Scientist: How does a nanobody grip a surface where acidic and basic side chains lie among exposed hydrophobic ones? That is the problem at this site on putative enoyl-CoA hydratase 1 from Pseudomonadota.

The target sequence is: MSTVIPKDKLADFIGVELEPTEWFKIDQARIHAFADCTLDHQFIHVDPRAASQTPLGSTVAHGFLSLSLLSHFAEQMGVSIEGTHMAMNYGLDRVRFISPVKVNSRVRVVATVLDILEKSSGQYLVTLQMTMEIEGESKPALIAEWLIMQFV

The starting nanobody is: QVQLAESGGGLVQAGGSLRLSCAASGRNFRYRDMGWFRQAPGKERDFVAGIRYKDGSTYYADSVKGRFTITRDNYKNTLYLQMDSLKPEDTAVYYCKGLVEDEDTERSTAVWGQGTLVTVSS

The two are predicted to dock like this:
Amino acid sequence: MSTVIPKDKLADFIGVELEPTEWFKIDQARIHAFADCTLDHQFIHVDPRAASQTPLGSTVAHGFLSLSLLSHFAEQMGVSIEGTHMAMNYGLDRVRFISPVKVNSRVRVVATVLDILEKSSGQYLVTLQMTMEIEGESKPALIAEWLIMQFV
Amino acid sequence: QVQLAESGGGLVQAGGSLRLSCAASGRNFRYRDMGWFRQAPGKERDFVAGIRYKDGSTYYADSVKGRFTITRDNYKNTLYLQMDSLKPEDTAVYYCKGLVEDEDTERSTAVWGQGTLVTVSS
Repeated sequence: MSTVIPKDKLADFIGVELEPTEWFKIDQARIHAFADCTLDHQFIHVDPRAASQTPLGSTVAHGFLSLSLLSHFAEQMGVSIEGTHMAMNYGLDRVRFISPVKVNSRVRVVATVLDILEKSSGQYLVTLQMTMEIEGESKPALIAEWLIMQFV
Repeated sequence: QVQLAESGGGLVQAGGSLRLSCAASGRNFRYRDMGWFRQAPGKERDFVAGIRYKDGSTYYADSVKGRFTITRDNYKNTLYLQMDSLKPEDTAVYYCKGLVEDEDTERSTAVWGQGTLVTVSS
């Protein structure tokens, strides 16, 4: 489901929290695939026996695996200004990795509209705070400020 | 916990001026975008004026451009709305809204004040 922002209500949406995505489980197989793809085989990600001996008690997802999943979660949610015919990723302002994601944890994303800036006629820079929540935990896995250019 | 408190509302004749204040209080928060909204009797809450955190730029609803000025005193954590050339259609409860960032989690959320009534008589 997507949210359409009326052109005369842009400012009203600053600070609005969008509906959370569905939960997504990060299992060991996915972590191993990411390690293979990125060549990051640090033991805390790929060696359950060794990782179980750390204070975390299990393997954990790469922070960048969690970040990379934001593009998956973005497909489950959408926010667009009324009349948008094209949108493209512009970048990220800030990313913080807050809490480790233990293997077999479920995560989801909650988006909050931080800003909508008209760059020129018909060109809007939308900034979303993407908070990845971990089921059962009060602190998120990460916070990312995602910038999307929308053309109306 | 962040709280916003508006003041400065009251009764004024058309053509007059008022200055609204919004005092922000709380600890361990960074204040981002802030703005003013208003709700006339029987109407939806409408945007009035805003100020962006990143560059301090201001933006206004068309109905108030040239008459209202939003400013912010970062030292006092106070947002102001100078309202000049007031018209009866400006009659509304005025609300302060702030986007605040928790310094520990860096998560930002919206906070609203309780509102202050402005009545403009003809």

Colleague: It has to balance charge pairing and nonpolar contact against the cost of taking polar groups out of water. All the structures and outcomes here are computed, not measured. Numbering runs sequentially along each chain, without an antibody scheme, and each mutant is compared with the working design, the best so far.

Scientist: What does E106D do in the binder's CDR3?

Colleague: Predicted affinity is about the same, so Glu106 stays. Glutamate forms salt bridges with the target's Arg94 and Arg96, and the shorter aspartate still reaches them. The length of the acid seems to matter little.

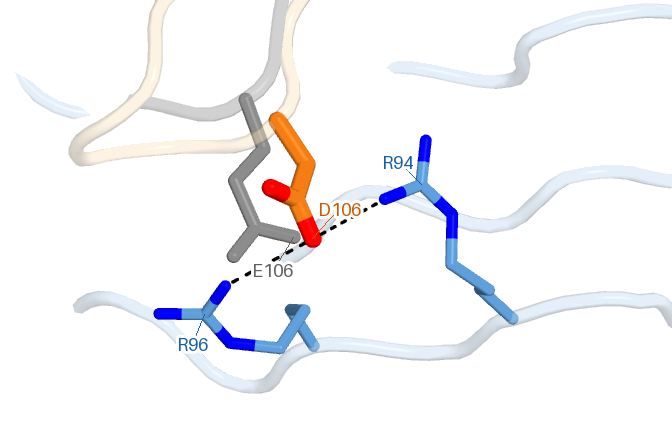
E106D beside target Arg94 and Arg96, with the old side chain gray, the new one orange and target residues blue. Here and below, any dashes link polar atoms that lie close in one sampled model; the text follows the consensus of the predictions, so the two can differ.

Scientist: And K54Y, in CDR2?

Colleague: The modelled interaction gets weaker. Lys54 pairs with the target's Asp93, whereas tyrosine only grazes Asp115 and Leu117. The ring apparently offers too little to replace the charge pair.

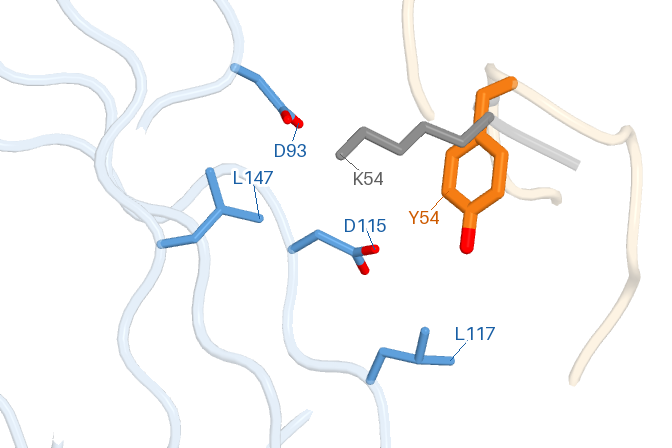
K54Y with target Asp93, Asp115 and Leu117.

Scientist: What about R107N in CDR3?

Colleague: Predicted affinity is lower. Arg107 forms salt bridges with the target's Glu17 and Glu133 and lies against Thr131 and Ile143. Asparagine trades all that for a hydrogen bond to Gln129. A short polar side chain may cover this partly nonpolar patch poorly.

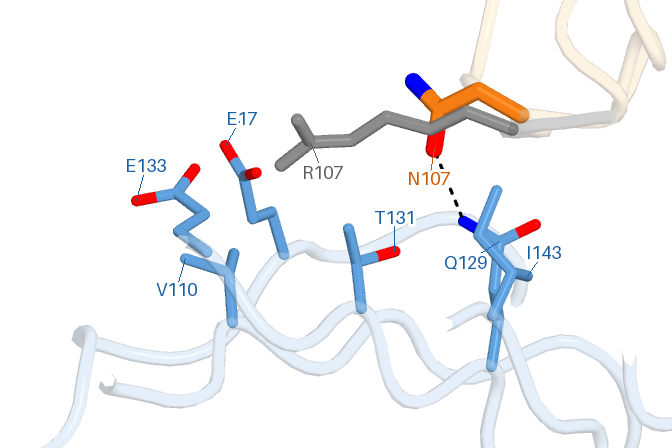
R107N with target Glu17, Gln129, Thr131, Glu133 and Ile143.

Scientist: How does R32K fare in CDR1?

Colleague: It is expected to make little difference, and Arg32 remains. Lysine loses the salt bridge to the target's Glu145 and, like arginine, sits near the positive Arg94. A bridge so close to a like charge may be worth little overall.

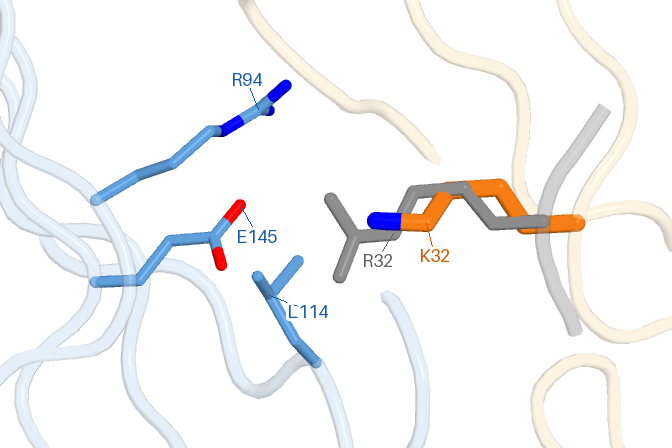
R32K with target Arg94, Leu114 and Glu145.

Scientist: What happens with K54H?

Colleague: That substitution is expected to hurt. Histidine hydrogen-bonds to the target's Asp115 but gives up the bridge to Asp93. Histidine and tyrosine are both mostly uncharged, which suggests that a positive charge suits this spot between acidic residues.

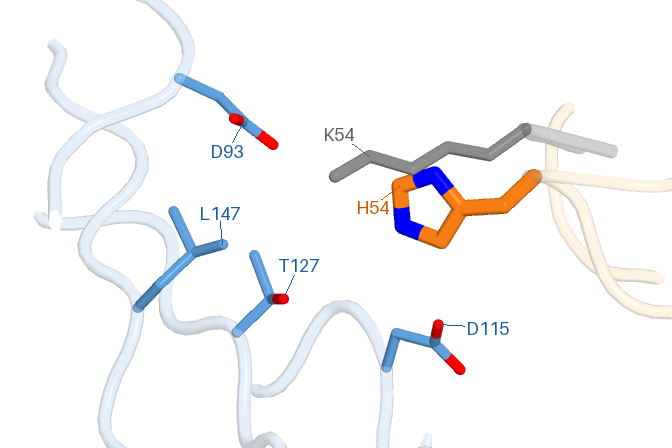
K54H with target Asp93 and Asp115.

Scientist: And R107V?

Colleague: The modelled interaction is essentially unchanged, so the working design keeps Arg107. Valine has no salt bridges and only brushes the target's Gln129, Thr131, Pro140 and Ile143. Lost charge alone therefore can't explain the asparagine result. Perhaps a nonpolar group is cheaper to remove from water here than an amide.

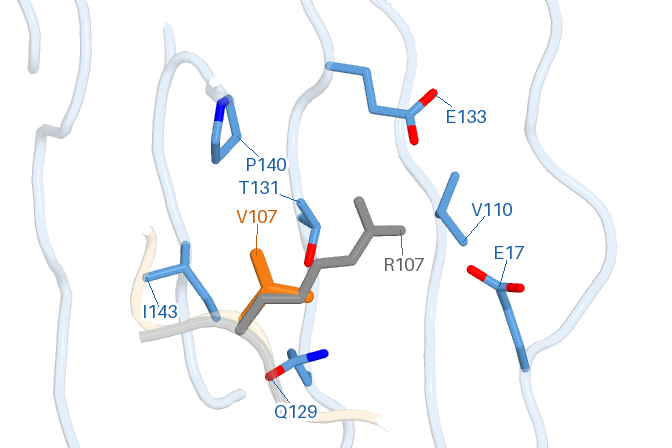
R107V with target Glu17, Gln129, Thr131, Glu133, Pro140 and Ile143.

Scientist: What does K97Y do at the base of CDR3?

Colleague: This mutant has lower predicted affinity. Lys97 hydrogen-bonds to the target backbone at Asp12 and Ile14, while tyrosine finds no lasting partner. A flexible chain tipped with an amine probably suits those carbonyls better than a rigid ring does.

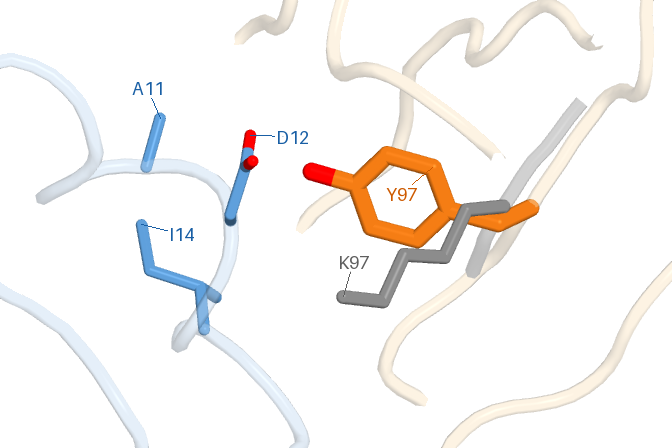
K97Y with target Ala11, Asp12 and Ile14.

Scientist: How about E106G?

Colleague: Predicted affinity is higher, and this mutant becomes the working design. Glycine gives up the salt bridges to the target's Arg94 and Arg96 and merely skims that surface. Elsewhere, the binder's Glu103 gains a backbone hydrogen bond with Arg96, and its Glu44 loses a bridge to target Lys9. Glycine may let the loop settle differently, or avoid the cost of partly burying an acid, which aspartate would still pay.

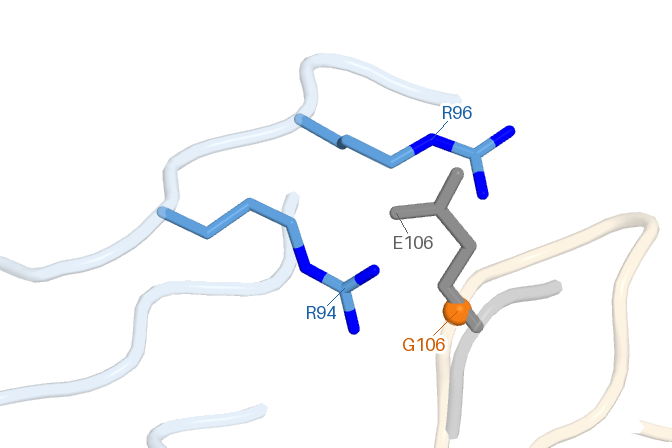
E106G with target Arg94 and Arg96.

Scientist: And next door, T105F?

Colleague: Predicted affinity hardly moves, so Thr105 stays. Threonine lightly touches the target's Arg96, Ile98 and Ile143. Phenylalanine rests against Ile98, Lys139 and Pro140, but the backbone hydrogen bond between binder Glu103 and target Arg96 disappears. The gain and loss may cancel.

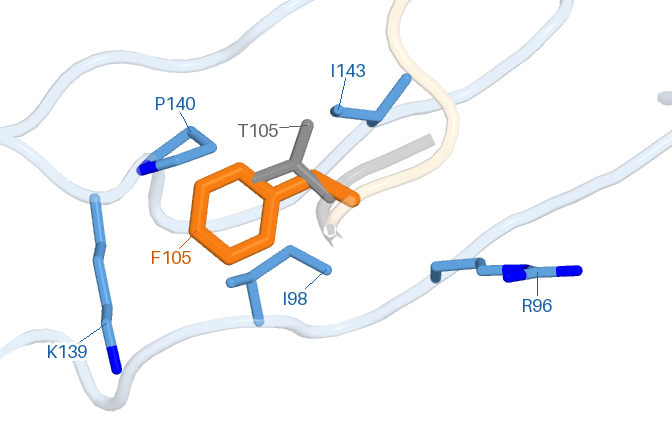
T105F with target Arg96, Ile98, Lys139 and Pro140.

Scientist: What comes of D33I in CDR1?

Colleague: The modelled interaction gets stronger, and Ile33 joins Gly106 in the working design. Aspartate holds its negative charge near the target's Asp115. Isoleucine instead fits against both Ile14 and Asp115, and the binder's Tyr59 also comes to lie on Ile14, though the Glu103 hydrogen bond is lost. Relief of repulsion and better nonpolar contact probably both contribute.

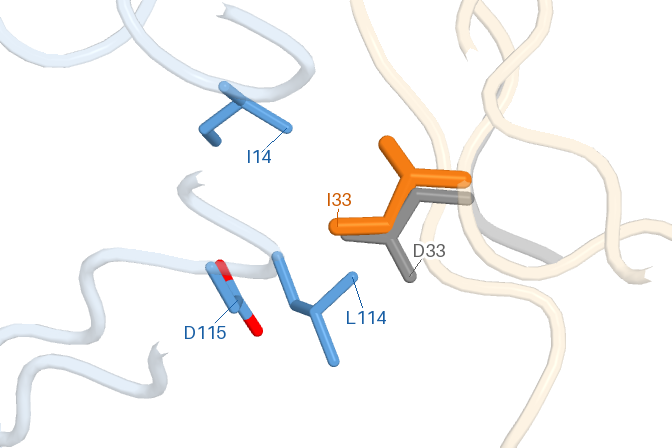
D33I with target Ile14, Leu114 and Asp115.

Scientist: What does K97Y do in this background?

Colleague: It is expected to hurt here too. This time tyrosine keeps the hydrogen bond that lysine makes to the target's Ile14 backbone, but the binder's Asp46 ends up near the target's Asp12, acid beside acid. Together, the two mutants suggest that lysine's charge or slimness matters beyond the hydrogen bond.

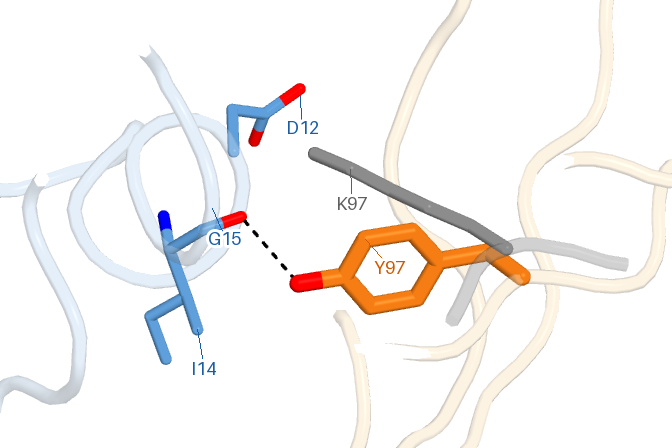
K97Y with target Asp12, Ile14 and Gly15.

Scientist: And S108A, in CDR3?

Colleague: The modelled interaction holds steady, and Ser108 is retained. The hydrogen bond to the target's Gln129 runs through the backbone, so alanine makes it too. New contacts from binder Arg32 to target Leu114 and from binder Gly106 to Gln129 bring no evident benefit.

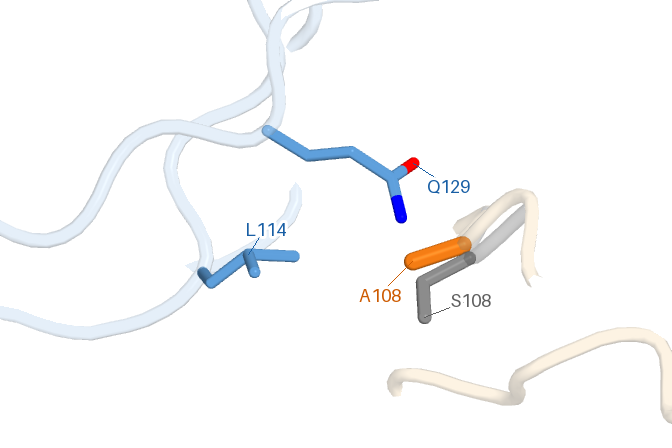
S108A with target Leu114 and Gln129.

Scientist: What about its neighbour, T109K?

Colleague: It is expected neither to help nor to hurt, and isn't carried forward. Neither threonine nor lysine engages the target consistently. The binder's Tyr59 slips off target Ile14 at no apparent cost.

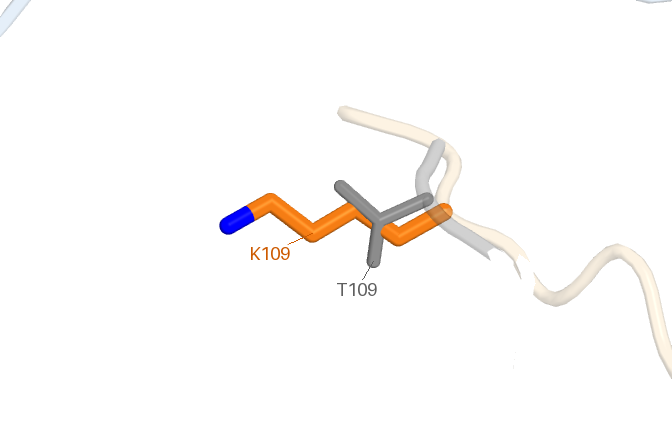
T109K, with no target residue near enough to draw.

Scientist: How does Y31I fare in CDR1?

Colleague: It is expected to help, and Ile31 enters the working design. Neither side chain has a persistent contact with the target, so the contacts don't explain the result. An effect on the shape of the loop is only a guess.

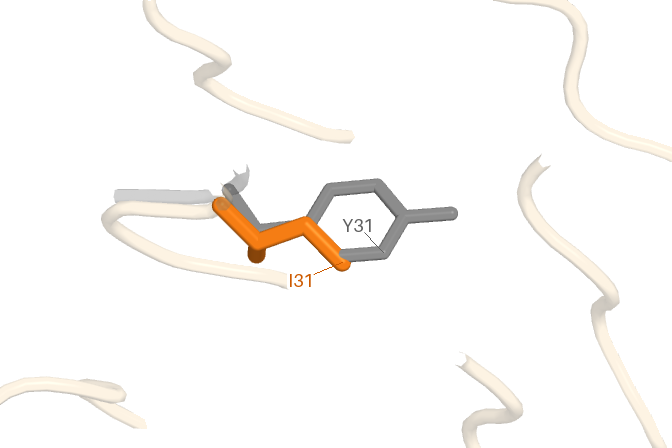
Y31I, with no target residue near enough to draw.

Scientist: And L99G, in CDR3?

Colleague: Predicted affinity comes out lower, so Leu99 stays. Leucine sits against the target's Leu114, a contact glycine cannot keep. Binder Ile33, Tyr59 and Arg107 also lose their packing against target Asp115, Ala11 and Ile143, respectively. New contacts with the target's Lys9, Ala11 and Asp12 don't compensate, which suggests that leucine helps seat the wider interface.

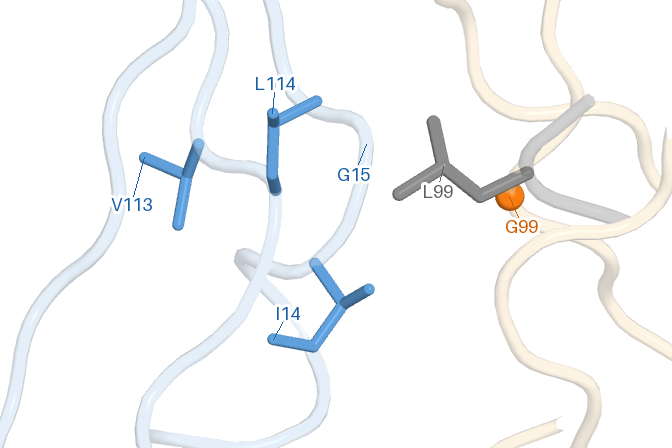
L99G with target Ile14, Gly15, Val113 and Leu114.

Scientist: Which design comes out best overall?

Colleague: The one carrying Y31I, D33I and E106G. Its predicted affinity is far higher than that of the starting nanobody, and its interface is modelled with confidence.

Its sequence is: QVQLAESGGGLVQAGGSLRLSCAASGRNFRIRIMGWFRQAPGKERDFVAGIRYKDGSTYYADSVKGRFTITRDNYKNTLYLQMDSLKPEDTAVYYCKGLVEDEDTGRSTAVWGQGTLVTVSS

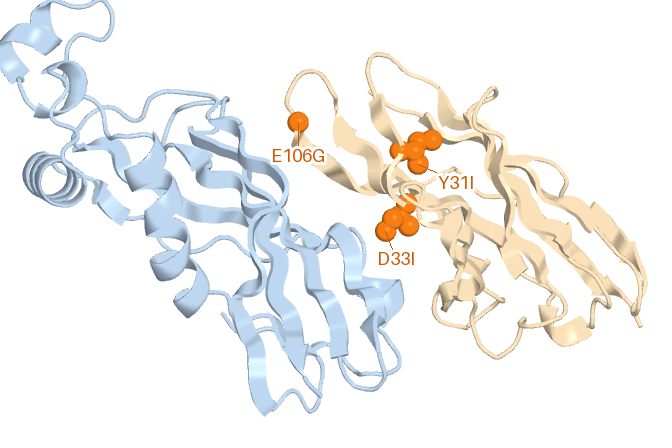
The final complex, with the target pale blue, the binder pale orange and side chains that differ from the start as orange spheres.

Scientist: So what does this target want from a binder?

Colleague: The predictions favor nonpolar side chains against the target's Ile14 and Leu114, supplied by binder Ile33 and Leu99. Around them, the binder's Phe37, Phe47, Tyr59 and Ala110 cover the target stretch from Ala11 to Gly15, though no substitution tests them. Also untested are the salt bridges from binder Arg52 to target Asp115 and from binder Glu101 to target Arg94.

Lysine is favored at binder position 97, where it reaches the target backbone, and at 54, although its bridge to Asp93 is not among the final contacts. Glycine is preferred to an acid at 106, and isoleucine to tyrosine at 31, the latter for unclear reasons. Position 107 accepts arginine or valine, while 32, 105, 108 and 109 tolerate the substitutions tried.

The predictions argue against an acid at 33 facing the target's Asp115, tyrosine or histidine at 54, tyrosine at 97, glycine at 99 and asparagine at 107. They also caution against keeping a residue just because it forms a salt bridge, since several here can go with no loss of predicted affinity.